# Nanobody design against a Bacteroidota toxin

The target was a toxin from Bacteroidota, possibly a single domain of it.

Target sequence: MPKYDFLISIKAKEDLQRIWEYTFENWSENQADDYYLSIVNKIEQICDHPFSGIDCDFIRAGYRKAWIKSHVIFYRLASNHTIEIIRILHQKQDVNPDLFL

Starting nanobody, numbered sequentially rather than by an antibody scheme: EVQLVESGGGLVQTGGSLRLSCTASGSISPFFFMGWYRQVPGTQYELVAGILRGNLKAYEDSVKGRFTISRDNAKNTLYLQMNSLKPEDTGMYYCAGEDPRSGETSWGQGTQVTVSS

All structures and binding effects described here were computed, and however believable they seem, none was measured.

## CDR1 and CDR3 at the target's helices

Step 1 made the CDR1 mutation F33Y, and the nanobody was predicted to bind far worse. F33 had rested against target K13, whereas the variant could not be placed with confidence. The added hydroxyl may have been hard to accommodate there.

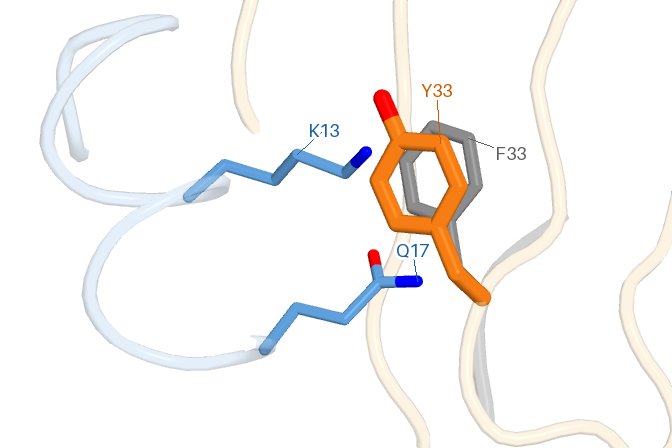
F33Y overlaid on the earlier pose near K13 and Q17, with the old side chain gray, the new one orange and target residues blue. Here and below, any dashes link polar atoms that lie close in one sampled model; some don't hold up in repeat predictions, and the text doesn't count them.

F32S, in step 2, was much less likely to bind, by the model. The CDR1 ring had touched target Q17, W20 and Y36, and no reliable complex emerged without it. Serine was probably too small and polar for this largely aromatic patch.

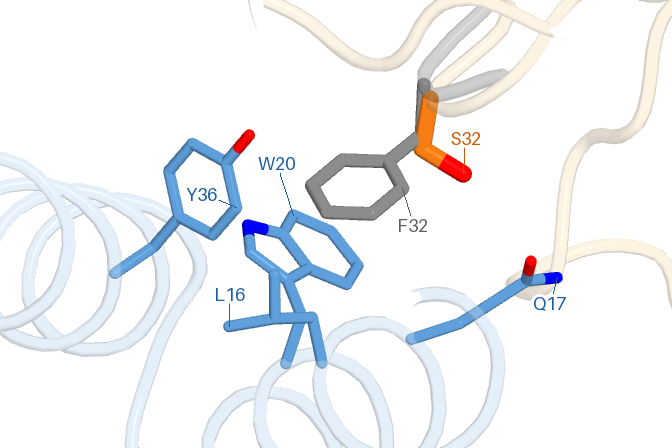
F32S overlaid on the earlier pose near target Q17, W20 and Y36.

Step 3 introduced E98V in CDR3, which was predicted to impair binding severely. The glutamate had formed a salt bridge with target K13 and a hydrogen bond to target Q17. A valine side chain can make neither, which may explain why the variant's position was uncertain.

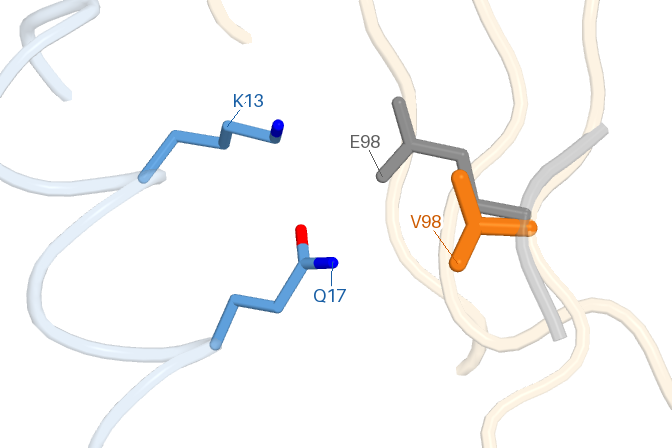
E98V overlaid on the earlier pose near target K13 and Q17.

Step 4 paired F32H with K57R in CDR2, and the result was inferior by the score. The model could not settle on a binding mode. Histidine may have been too polar for target W20 and Y36, although the two mutations were not separated. The starting design remained the parent sequence.

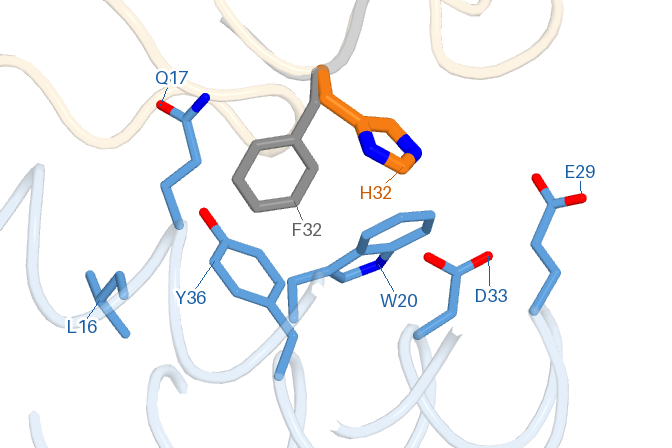
F32H overlaid on the earlier pose near target Q17, W20 and Y36.

## CDR2 at the target's strand

With L56V and A58I, both in CDR2, step 5 was expected to give a stronger binder. V56 kept the leucine's contacts with target F6, I8 and V40 but lost Y36. Where A58 had reached only target I8, isoleucine also met S9 and I10. In the nanobody, Y59 gained a contact with target L7, while framework L47 left target I10. Fuller coverage of this hydrophobic surface plausibly helped, though neither mutation could be credited alone. Both entered the parent sequence.

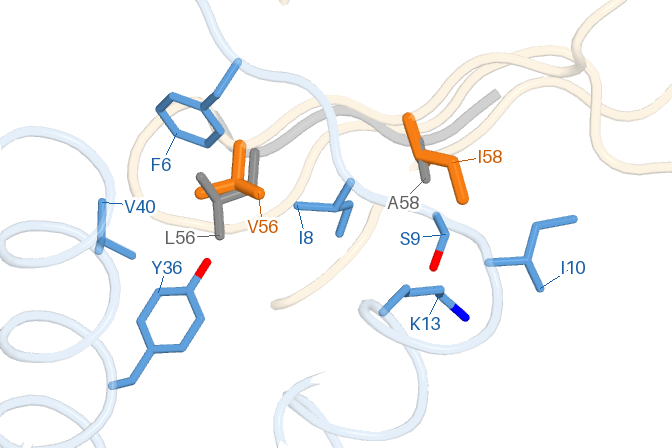
L56V and A58I beside target F6, I8, S9, I10, Y36 and V40.

## Loop contacts with the helices and the strand

Step 6 tried F33L, which was predicted to bind worse than the new parent sequence. Leucine still touched target K13, but nanobody L52 lost target I8 and L16, and nanobody E98 lost its hydrogen bond to Q17. The phenyl ring may have helped position these neighbors.

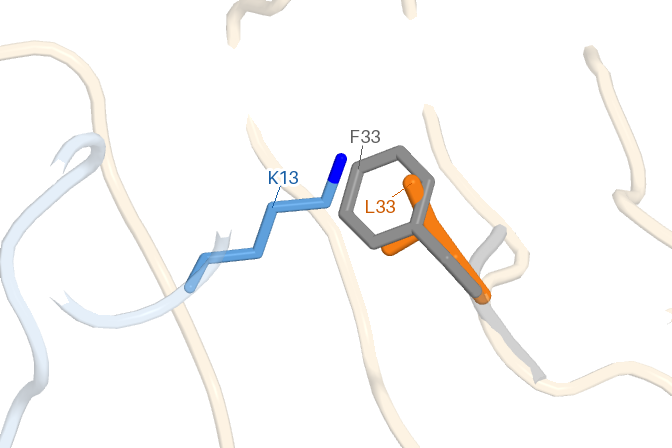
F33L beside target K13.

The CDR3 mutation R101N, in step 7, made binding far less likely, by the model. Arginine had lain against target E29 and formed a salt bridge with it. Asparagine, short and neutral, presumably could not replace that link, and the modelled complex became unreliable.

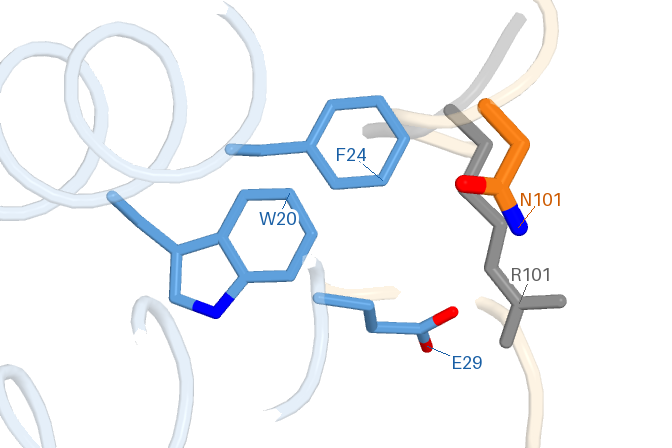
R101N near target W20, F24 and E29.

Step 8, K57V, was expected to yield a weaker binder. The backbone hydrogen bond between position 57 and target I8 survived. Valine gained a contact with target L7, but nanobody Y59 lost its own, so the new contact apparently came at a neighbor's expense.

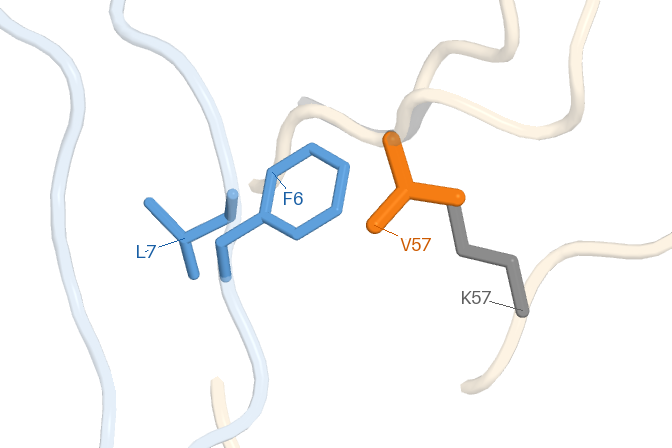
K57V beside target F6 and L7.

Step 9 combined F32I and K57Y, a pair predicted to impair binding. I32 still touched target Q17, W20 and Y36, and Y57 retained the backbone bond to target I8. Elsewhere, nanobody L52 lost target L16, and framework K64 lost its salt bridge with target E84. Those losses may have mattered, but could not be traced to either mutation.

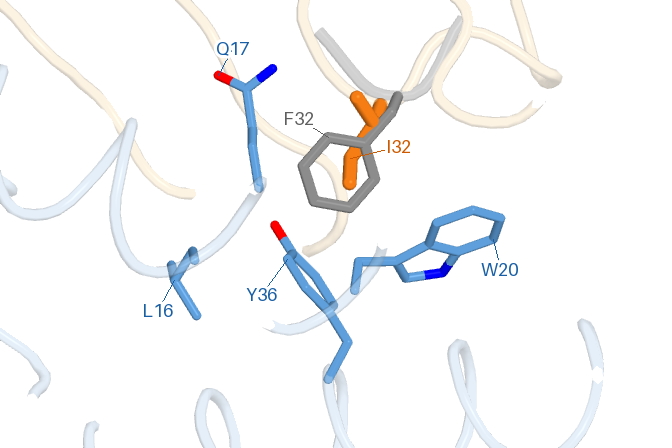
F32I beside target L16, Q17, W20 and Y36.

F32L with K57R, in step 10, scored about level with the parent sequence and was not adopted. Both positions kept their partners, while nanobody L52 traded target I8 and L16 for Y36. Leucine thus seemed an adequate substitute for the ring, at least alongside R57.

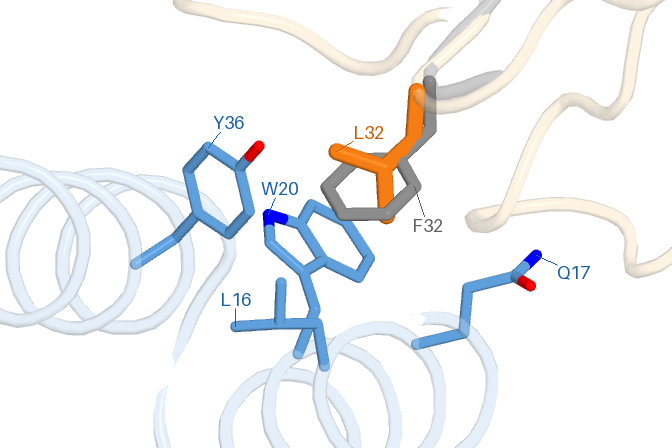
F32L beside target L16, Q17, W20 and Y36.

In step 11, F33D was far inferior by the score, and no dependable placement was found. Aspartate might have been expected to attract target K13, but this position seemed to need phenylalanine's nonpolar face more than a complementary charge.

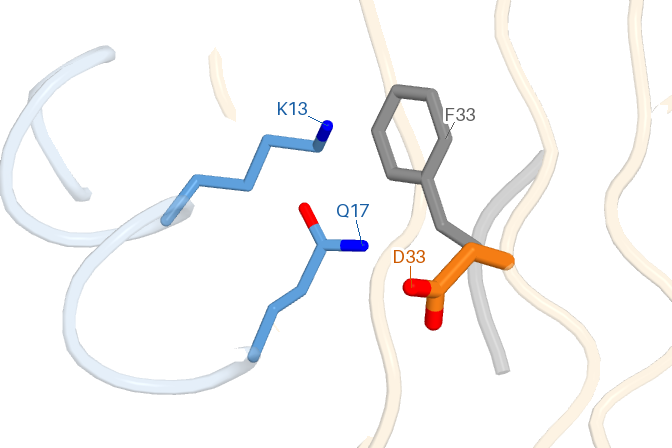
F33D overlaid on the earlier pose near target K13 and Q17.

K57S followed in step 12 and was predicted to bind much worse. The variant had no well-defined position on the target. Lysine's bond to target I8 had used backbone atoms that serine shares, so the contacts did not explain the drop.

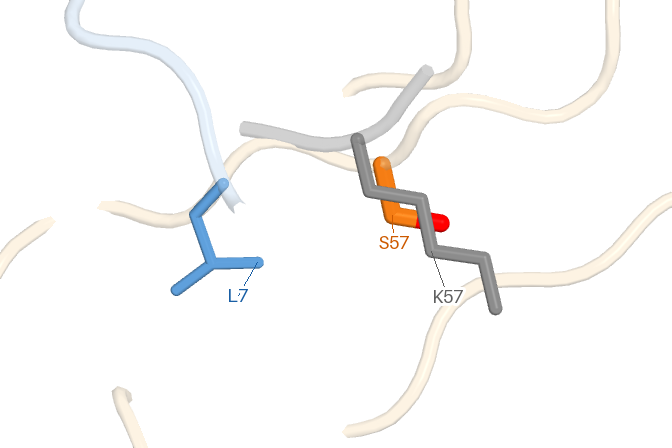
K57S overlaid on the earlier pose near target L7.

## CDR2 between the strand and the helices

Step 13 made I58L, which was predicted to improve binding. Leucine kept target I8 and I10 and exchanged S9 for K13. A nonpolar side chain that also reached this helical lysine may have fitted the site better. L58 was carried forward.

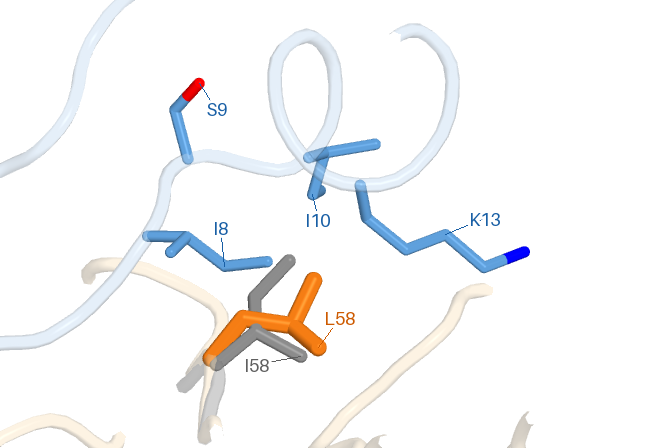
I58L beside target I8, S9, I10 and K13.

R53P, in step 14, was more likely to bind, by the model. This CDR2 position gave up its salt bridge with target D33 but kept both its backbone hydrogen bond and its close contact with target Y36. Nanobody R101 gained target W20, while L52 lost target I8 and L16. Proline may have stiffened the loop in a suitable shape, a benefit the contacts alone could not show. It joined the parent sequence.

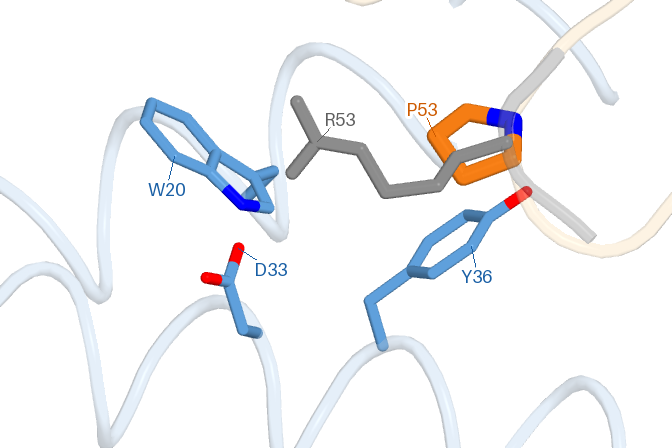
R53P beside target W20, D33 and Y36.

In step 15, L58V left predicted binding essentially unchanged. Valine touched target I8, S9, I10 and K13, although nanobody E98 lost its salt bridge with K13. The smaller hydrophobic residue appeared to cover the site adequately, but the parent sequence kept leucine.

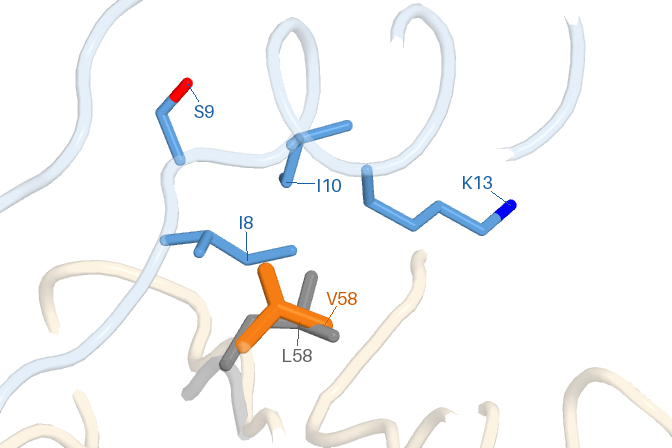
L58V beside target I8, S9, I10 and K13.

Step 16 changed two CDR2 residues with K57M and Y59L, and the variant was about as likely to bind, by the model. M57 preserved the backbone bond to target I8, L59 still touched target L7, and nanobody P100 gained target E21. In this pairing, neither the charge at 57 nor the ring at 59 seemed essential. Neither mutation was retained.

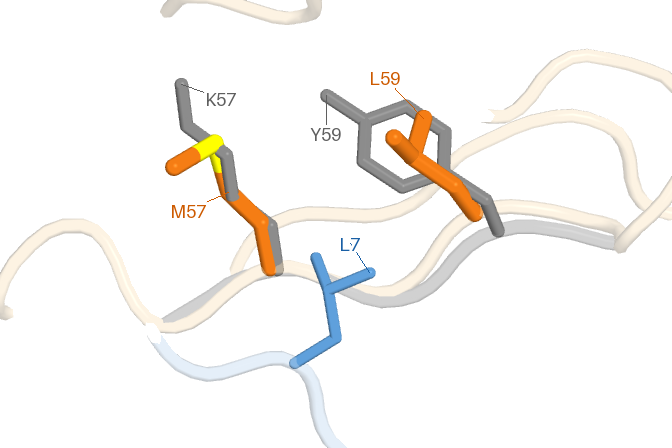
K57M and Y59L beside target L7.

## Around target K13 and I8

E98Q, in step 17, was expected to bind about as well as the parent sequence, which stayed unchanged. Glutamine lost the salt bridge with target K13 but kept the hydrogen bond to target Q17. Set against the earlier valine, this suggested that hydrogen bonding mattered more here than charge.

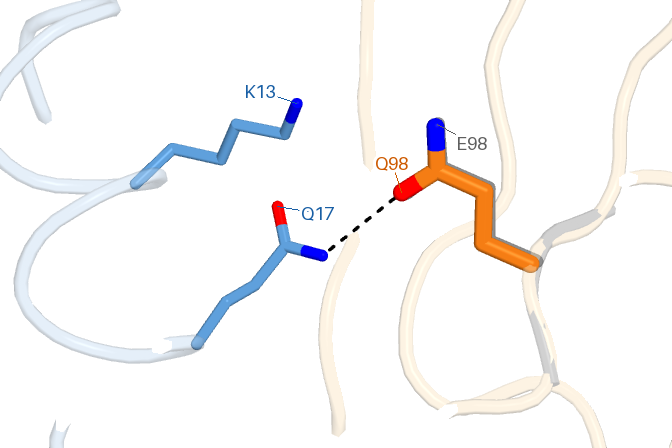
E98Q beside target K13 and Q17.

Step 18 tested L58D, which was predicted to impair binding greatly. Leucine had touched target I8, I10 and K13, but the aspartate variant could not be positioned reliably. Burying a charge against two isoleucines probably cost more than the lysine could repay.

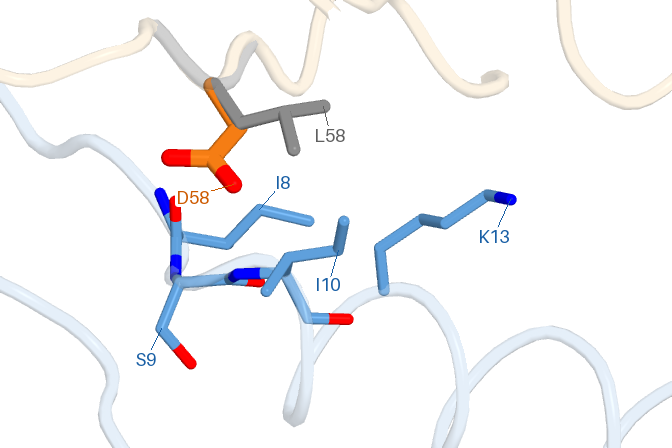
L58D overlaid on the earlier pose near target I8, I10 and K13.

In step 19, K57P was inferior by the score and was discarded. A backbone hydrogen bond to target I8 persisted and nanobody L52 regained target L16, but L58 lost target I10. Proline's constrained backbone may have shifted the adjacent leucine.

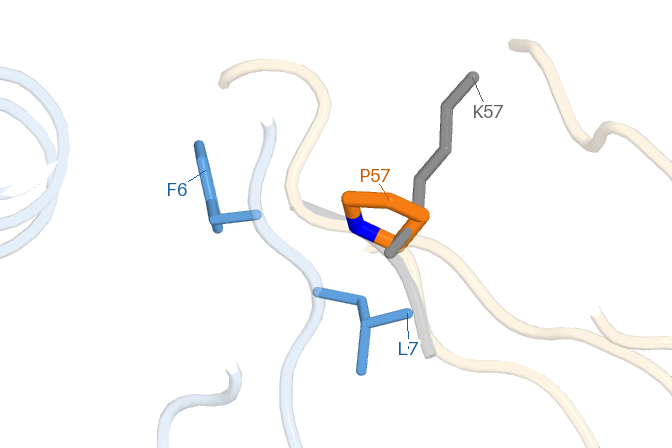
K57P beside target F6 and L7.

## The resulting design and the target's preferences

The best design came from step 14 and differed from the start by R53P, L56V and A58L. It was predicted to bind far better than the starting nanobody, with a confidently modelled interface.

Final sequence: EVQLVESGGGLVQTGGSLRLSCTASGSISPFFFMGWYRQVPGTQYELVAGILPGNVKLYEDSVKGRFTISRDNAKNTLYLQMNSLKPEDTGMYYCAGEDPRSGETSWGQGTQVTVSS

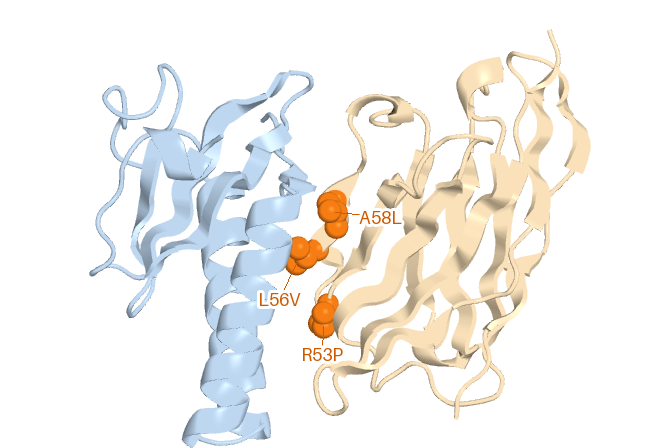
The whole final complex, with the target pale blue, the nanobody pale orange and the side chains that differ from the start as orange spheres.

Along the target's strand, the predictions favored a hydrophobic CDR2: V56 against target F6, I8 and V40, and leucine or valine at 58 against target I8, I10 and K13. Nanobody Y59 and K64 touched target L7, with K64 also pairing with target E84. Position 57 bonded to target I8 through its backbone, yet its side chain mattered. Long, flexible lysine was favored over valine, serine and proline, while arginine and methionine were tolerated in double mutants.

At the helices, the predictions favored proline over arginine at 53 beside target Y36, a large nonpolar residue at 32 against target W20 and Y36, and phenylalanine at 33 against target K13. CDR3 fared best with glutamate or glutamine at 98, hydrogen bonding to target Q17, and arginine at 101, pairing with target E29. The choices to avoid were a small polar residue at 32, tyrosine or leucine at 33, aspartate at 33 or 58, valine at 98 and asparagine at 101.